# Side-chain changes in a minibinder for the SH2B3 PH domain

The target was the PH domain of human SH2B adapter protein 3.

Target sequence: EALKEAVLRYSLADEASMDSGARWQRGRLALRRAPGPDGPDRVLELFDPPKSSRPKLQAACSSIQEVRWCTRLEMPDNLYTFVLKVKDRTDIIFEVGDEQQLNSWMAELSECTG

Starting binder: MSEKAREYLDRLREILRERGDPAEVPSREVYRIMKEALGEEAAIYFFIRLSEEKRLLTLKFQGVEYPEVGVEALSDETVRLRLVEQ

The predicted pose of the binder on its target:
């Protein structure tokens, strides 16, 4: 029942990720409908590895505080990136393969935060 | 403490020694120094904060504050480095 999904690269900007100095990871990002306590909701899930049956991270759309393109200052080496800010969680940076995918994800996720 | 944080700070201090304190330098130069010393994820996180907070920031790495050198975004292309007084 995924509304949108893709395999992409992501980076968690938390203390654990900073400790490892880990490279970009590959994951599957999926936006799906789910029953919520207040009726239908949309949930964003990140799976790593992409084939995993259990999400590494979940966030209800209502918990997404901001989604925006990264600036040239922020991502000088990567063209198609956006940052997702989730309430009470560290930022997640996603990199997709082209501008169409970037715009599509931005449009879909911006509706969640609205 | 962290050998990676020491490498990063040493490279910035050398820039300040060579060019003066404060120094205005290309943002990509500091980004690449941070990426090489601390890793890409640390550089990305720091530069997102730098972009959003619009103030002098010092390094926090692996839960530890390293307040010796501050970085401030002047534009998308230029940052200001300075030594921070104790």
């Amino acid at each position: 029942e995924a509304l949108k999904e893709a395999v992409l690269r992501y980076s968690l900007a938390d203390e654990a990720s900073m400790d490892s100095g880990a490279r970009w990871q590959r994951g599957r990002l999926a936006l799906r409908r789910a029953p919520g306590p207040d009726g239908p909701d949309r949930v964003l899930e990140l799976f790593d590895p992409p084939k995993s049956s259990r999400p590494k991270l979940q966030a209800a759309c209502s918990s997404i505080q901001e989604v925006r393109w990264c600036t040239r200052l922020e991502m000088p080496d990567n063209l198609y990136t956006f940052v997702l800010k989730v309430k009470d969680r560290t930022d997640i940076i996603f990199e997709v393969g082209d501008e169409q995918q970037l715009n599509s994800w931005m449009a879909e996720l911006s509706e969640c935060t609205g | 403490m962290s050998e990676k944080a020491r490498e990063y700070l040493d490279r910035l201090r050398e820039i300040l020694r060579e060019r003066g304190d404060p120094a205005e330098v290309p943002s990509r130069e500091v980004y690449r120094i941070m990426k090489e010393a601390l890793g890409e994820e640390a550089a990305i996180y720091f530069f997102i904060r730098l972009s959003e907070e619009k103030r002098l920031l010092t390094l926090k790495f692996q839960g530890v504050e390293y307040p010796e050198v501050g970085v401030e975004a002047l534009s998308d292309e230029t940052v200001r480095l300075r030594l921070v007084e104790q």

All structures and binding effects described here were computed, and none was measured.

## Prolines in place of Asp76 and Glu77

Introducing these two prolines into the binder lowered its predicted affinity. In the original loop, Asp76 rested against target Leu73 and Glu77 formed a salt bridge with target Arg72. The candidate could not be placed reliably, so lost charge and a constrained backbone were only possible explanations.

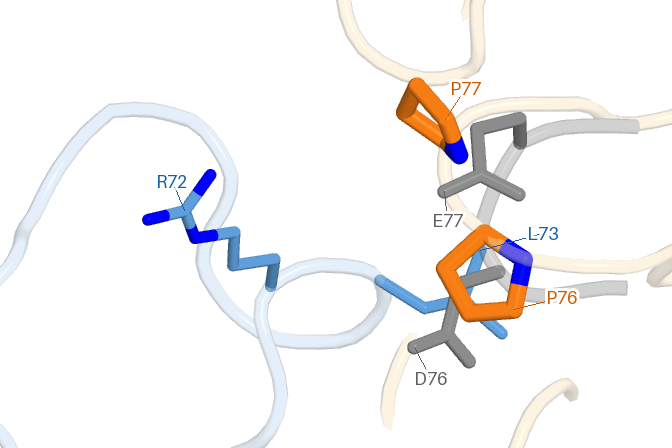
Prolines in place of Asp76 and Glu77, with old side chains gray, new ones orange, and target Arg72 and Leu73 blue. Throughout, dashed lines are the polar contacts of just the one model drawn; the description keeps to bonds found in a majority of the models.

## Arginine in place of Phe47, aspartate in place of Glu52

With both changes applied to helix 3, modelled binding was reduced. Phe47 had lain against target Leu73, while Glu52 paired with target Arg68 and Lys85. No dependable complex emerged, but arginine may have suited the leucine poorly, and aspartate has less reach than glutamate.

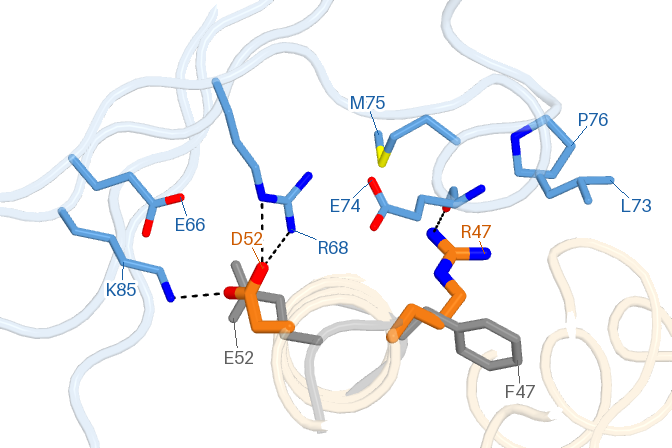
Arginine in place of Phe47 and aspartate in place of Glu52, with target Arg68, Leu73 and Lys85.

## Serine in place of Gln62, proline in place of Glu77

Put simply, these loop changes were predicted to make the binder stick less tightly. Gln62 had touched target Asp19, and proline again removed the charge facing target Arg72. The binding arrangement was uncertain, and neither change could be blamed alone.

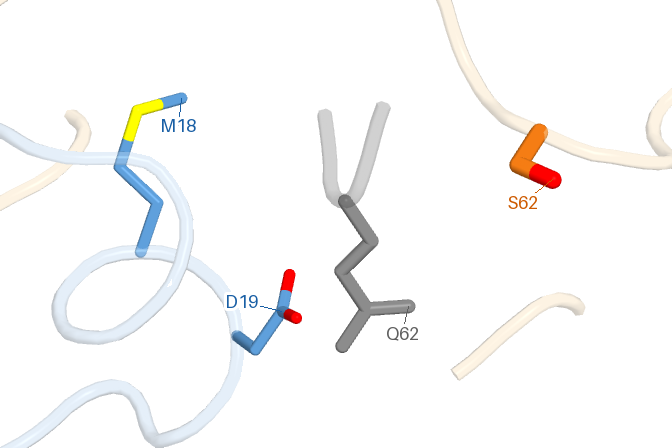
Serine in place of Gln62, laid onto the earlier design's pose beside target Met18 and Asp19.

## Glutamate in place of Arg32, valine in place of Phe61

This pair registered as making little difference to predicted affinity, and was not kept. Arg32's salt bridge with target Asp77 gave way to two neighboring negative charges. Val61 only grazed target Glu15 and Met18, whereas Phe61 had nestled against the methionine, and binder Tyr45 lost Met18 too. The contacts did not explain why this was tolerated.

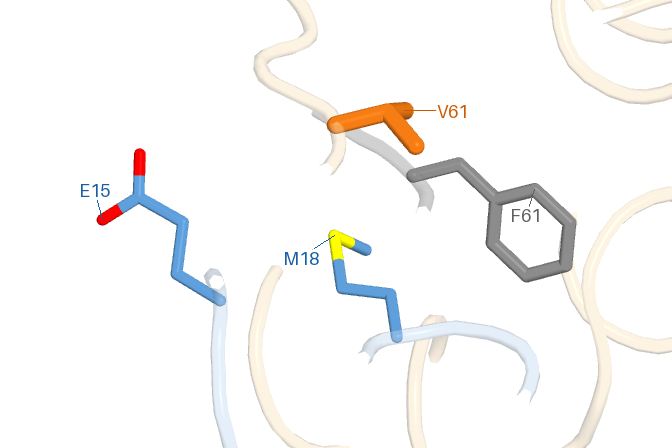
Valine in place of Phe61, with target Glu15 and Met18.

## Methionine in place of Arg28, tyrosine in place of Asp76

In a word, the prediction for this pair was worse. Arg28, on helix 2, had leaned on target Pro76, hydrogen-bonded to its backbone and paired with target Asp77. Methionine could supply neither polar interaction. However, the binder's Asp76 had also touched target Leu73, and no trustworthy placement was available to suggest which change mattered.

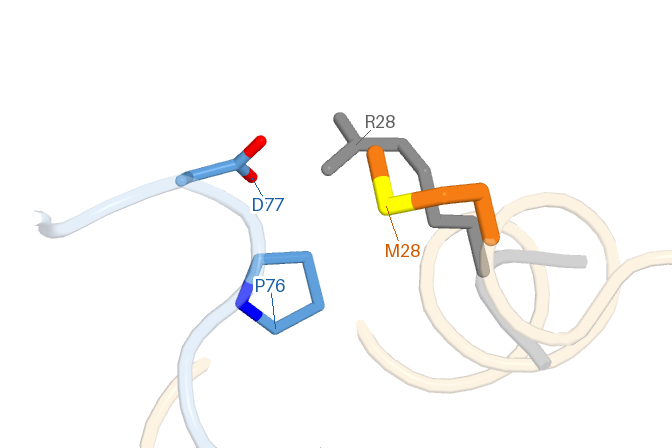
Methionine in place of Arg28, with target Pro76 and Asp77.

## Alanine in place of Arg28

Introducing alanine alone lowered the binder's expected affinity. Its position on the target became uncertain, but this single change implicated Arg28 directly. The long, positive side chain probably anchored helix 2 to target Pro76 and Asp77.

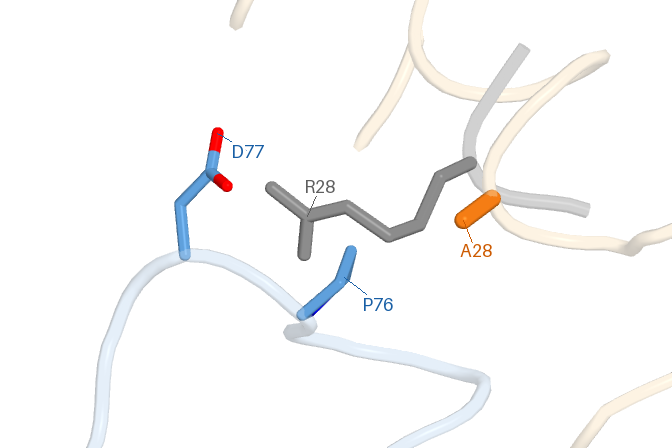
Alanine in place of Arg28, with target Pro76 and Asp77.

## Glutamine in place of Glu41

With glutamine here, predicted binding was enhanced, and the candidate became the working design. Glu41 had hydrogen-bonded to target Ser11 and touched Ala22; Gln41 lay against target Ser17 and Ala22. A neutral amide may have been easier to shield from water beside these uncharged residues.

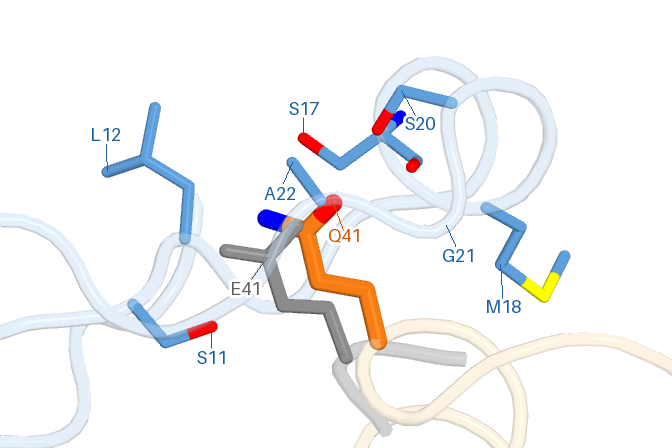
Glutamine in place of Glu41, with target Ser11, Ser17 and Ala22.

## Histidine in place of Lys35, isoleucine in place of Lys60

Replacing both lysines loosened the binder's modelled grip. Lys35 had formed a salt bridge with target Asp77, and Lys60 another with target Glu15. His35 found no lasting partner, while Ile60 touched Glu15 without complementing its charge. Losing one or both bridges was the likely cost.

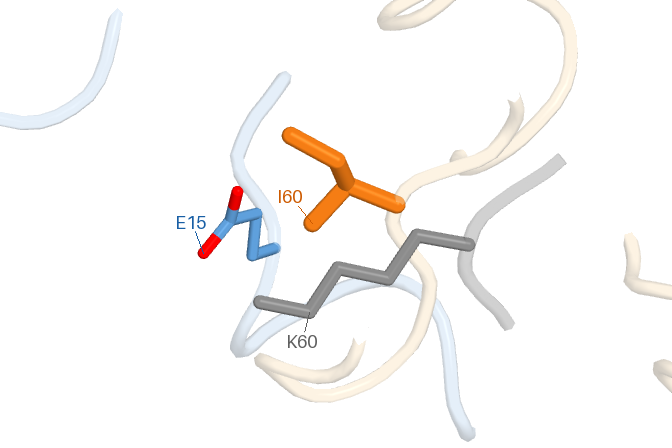
Isoleucine in place of Lys60, with target Glu15.

## Tryptophan in place of Tyr45, lysine in place of Ile48

These changes were flagged for a predicted affinity loss. Trp45 kept tyrosine's contacts with target Ala13 and Met18 and hydrogen-bonded to Ser11, but left Asp14 and Glu15. Where Ile48 had met target Glu74 and Ile93, Lys48 paired with target Asp91 yet sat near positive Arg68 and Lys85. That repulsion may have contributed, as may binder Ser51 losing its hydrogen bond to target Glu74.

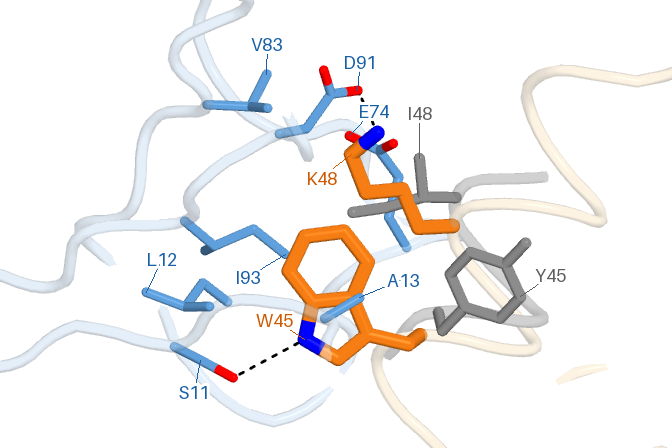
Tryptophan in place of Tyr45 and lysine in place of Ile48, with target Ser11, Asp91 and Ile93.

## Tryptophan in place of Ile44, aspartate in place of Glu77

The computed verdict on this pair was far worse. Ile44 had fitted against target Met75 and Ile93, where tryptophan was perhaps too bulky. Shortening Glu77 might also have strained its bridge to target Arg72. Without a reliable complex, both remained conjecture.

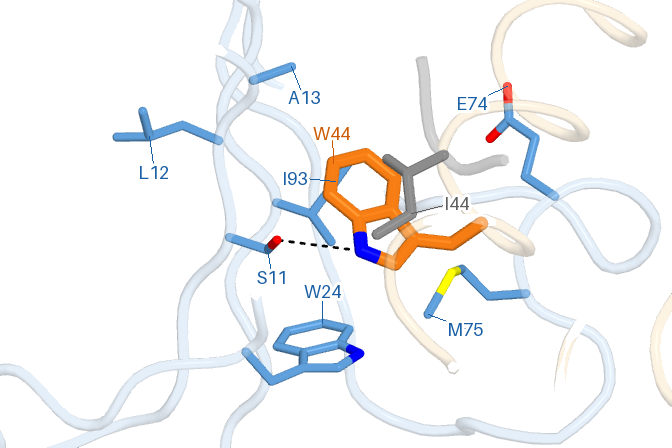
Tryptophan in place of Ile44, with target Trp24, Met75 and Ile93.

## Valine in place of Ser51

Introducing this valine sharply lowered predicted affinity. Serine's hydroxyl had hydrogen-bonded to target Glu74. Valine touched target Leu73 and Glu74 but could offer no such bond, and binder Asp76 lost contact with Leu73. Crowding a carboxylate while removing its partner was probably costly.

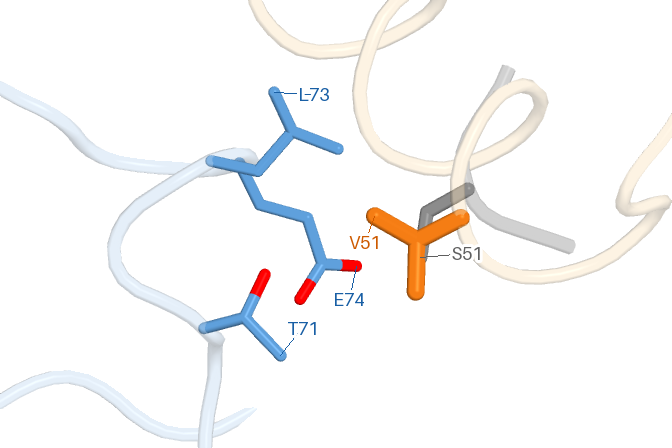
Valine in place of Ser51, with target Thr71, Leu73 and Glu74.

## Isoleucine in place of Glu40, phenylalanine in place of Ile48

With these changes applied, computed binding improved, and both entered the working design. Position 40 traded a hydrogen bond to target Trp24 for contact with Arg23. Phe48 retained target Glu74 and Ile93 and also reached Cys70 and Val83, suggesting that the ring filled the space more fully. Elsewhere, binder Gln41 gained a hydrogen bond to target Ser11.

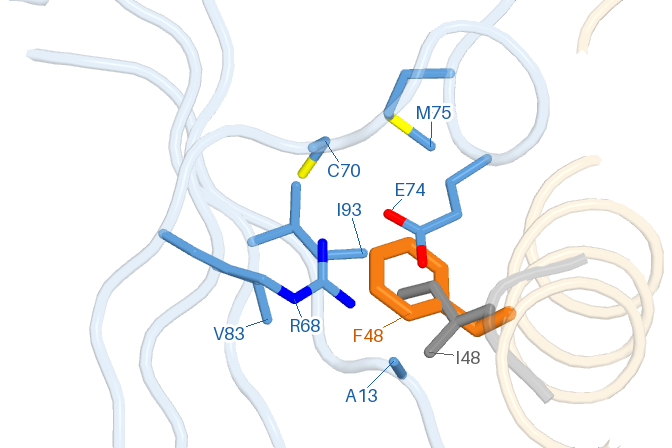
Phenylalanine in place of Ile48, with target Cys70, Glu74, Val83 and Ile93.

## Lysine in place of Tyr45, leucine in place of Gly63

Simply put, this pair was expected to make the binder stick far less tightly. Tyr45 had spread across target Asp14, Glu15 and Met18, whereas Lys45 offered just a salt bridge to Asp14. Losing the ring was a plausible cause, although leucine could have disturbed the binder's loop at position 63, which had no persistent target contact before or after.

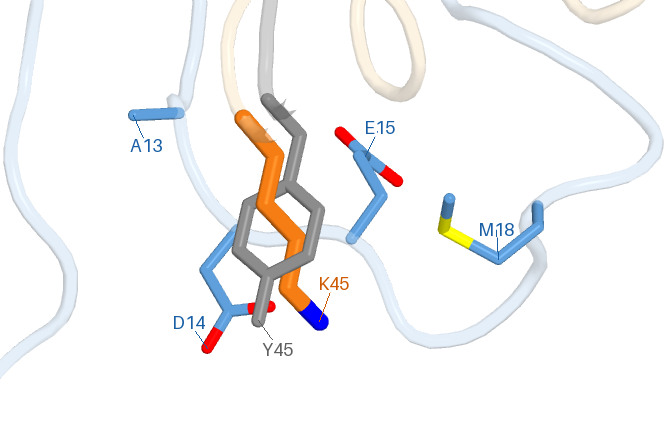
Lysine in place of Tyr45, with target Asp14, Glu15 and Met18.

## Valine in place of Phe48

This change drew a flag for lower predicted affinity. Valine kept contact with target Glu74 but no longer reached Cys70, Val83 or Ile93. New hydrogen bonds from binder Tyr31 and Tyr45 apparently did not compensate, supporting the value of a large side chain here.

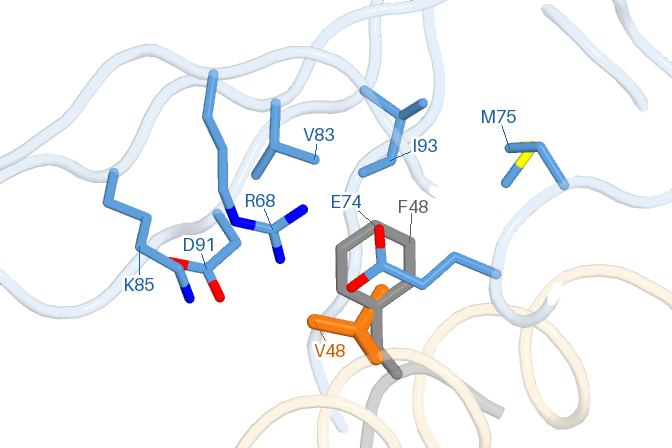
Valine in place of Phe48, with target Glu74, Val83 and Ile93.

## Histidine in place of Tyr31, glutamate in place of Ile40

Summed up briefly, the prediction was far better, and both changes were carried forward. His31 rested on target Pro76 as tyrosine had. Restoring Glu40 exchanged contact with target Arg23 for the original hydrogen bond to Trp24, and binder Phe61 regained target Met18. These recoveries may have helped, but neither change was tested separately.

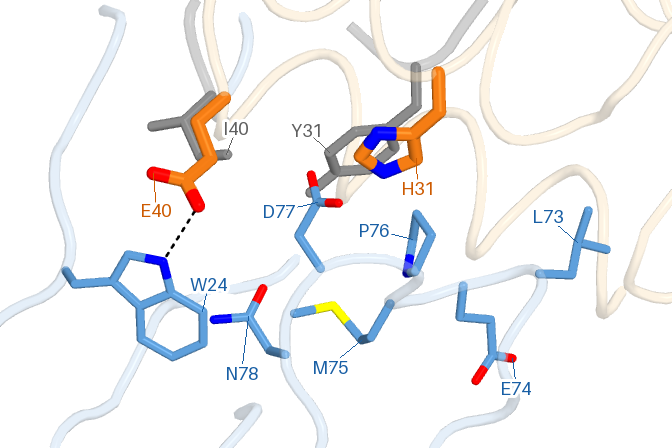
Histidine in place of Tyr31 and glutamate in place of Ile40, with target Trp24 and Pro76.

## Histidine in place of Phe48, leucine in place of Ala73

Introducing this pair greatly reduced modelled affinity. His48 hydrogen-bonded to target Glu74 and Asp91 but gave up phenylalanine's contacts with Cys70, Met75 and Ile93, while binder Ser51 lost its bond to Glu74. The new polar contacts may have been a poor exchange. Binder position 73 touched target Leu73 either way, though its added bulk could also have mattered.

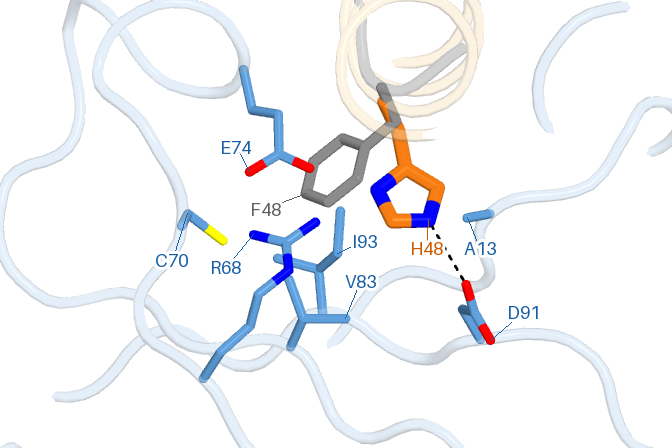
Histidine in place of Phe48, with target Cys70, Glu74, Asp91 and Ile93.

## Leucine in place of Glu40, arginine in place of Gln41

With these neighbors replaced, predicted binding weakened. Leu40 touched target Trp24 without glutamate's hydrogen bond. Arg41 bonded to target Gln25 instead of Ser11 and the Ala22 backbone. Binder Ala42 and Tyr45 also lost target Met18, suggesting that this end of helix 3 sat less snugly.

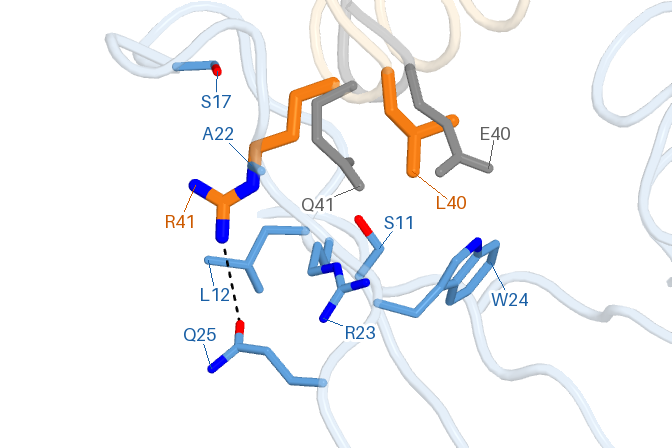
Leucine in place of Glu40 and arginine in place of Gln41, with target Ser11, Ala22, Trp24 and Gln25.

## Tyrosine in place of Phe48, valine in place of Ala73

This pair came up as roughly neutral for predicted affinity, leaving the working design unchanged. Tyr48 kept target Val83 and Ile93, lost Cys70, Glu74 and Met75, and gained Ala13 and a hydrogen bond to Asp91. Val73 touched target Leu73, as alanine had. The gains and losses may have balanced.

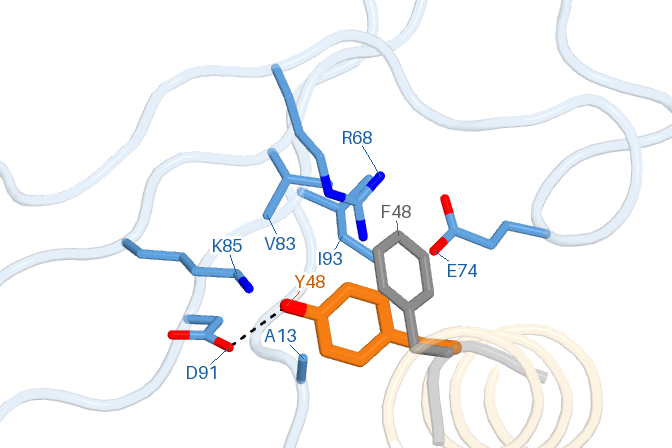
Tyrosine in place of Phe48, with target Ala13, Val83, Asp91 and Ile93.

## The final design and what the target favors

The best design carried histidine in place of Tyr31, glutamine in place of Glu41 and phenylalanine in place of Ile48. Its predicted binding was far better than the starting binder's, and its interface was modelled with confidence.

Final binder: MSEKAREYLDRLREILRERGDPAEVPSREVHRIMKEALGEQAAIYFFFRLSEEKRLLTLKFQGVEYPEVGVEALSDETVRLRLVEQ

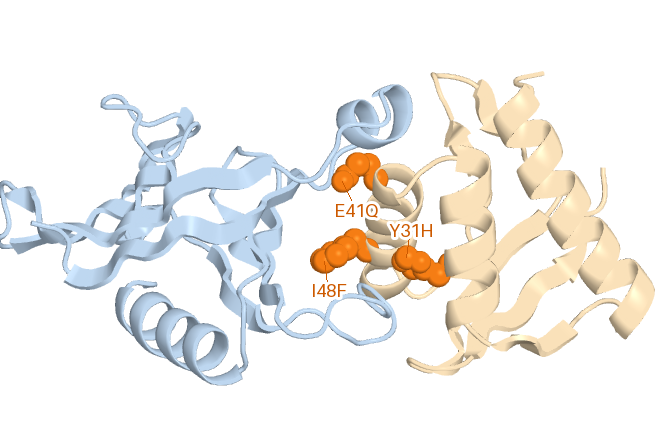
The final complex, with the target pale blue, the binder pale orange and side chains that differ from the start as orange spheres.

The predictions favored an interface built on helix 3. Position 48 suited phenylalanine against target Val83 and Ile93, with tyrosine apparently tolerated. Position 51 favored serine's small hydroxyl beside target Glu74, and position 41 a neutral amide near target Ser11 and Ala22. Paired changes gave less direct support for Glu40 bonding to target Trp24, Ile44 against target Met75, Tyr45 across target Met18, and Phe47 against target Leu73.

Around that core, the predictions favored Arg28 facing target Pro76 and Asp77, with His31 alongside in the best design. They also favored keeping the lysine pair at 35 and 60 opposite the target's acids.

They argued against alanine at 28 and valine at 48 or 51. With less certainty, because the changes came in pairs, they also discouraged prolines in the binder's 76–77 loop, tryptophan at 44, histidine at 48, and positive side chains at 41, 45, 47 or 48.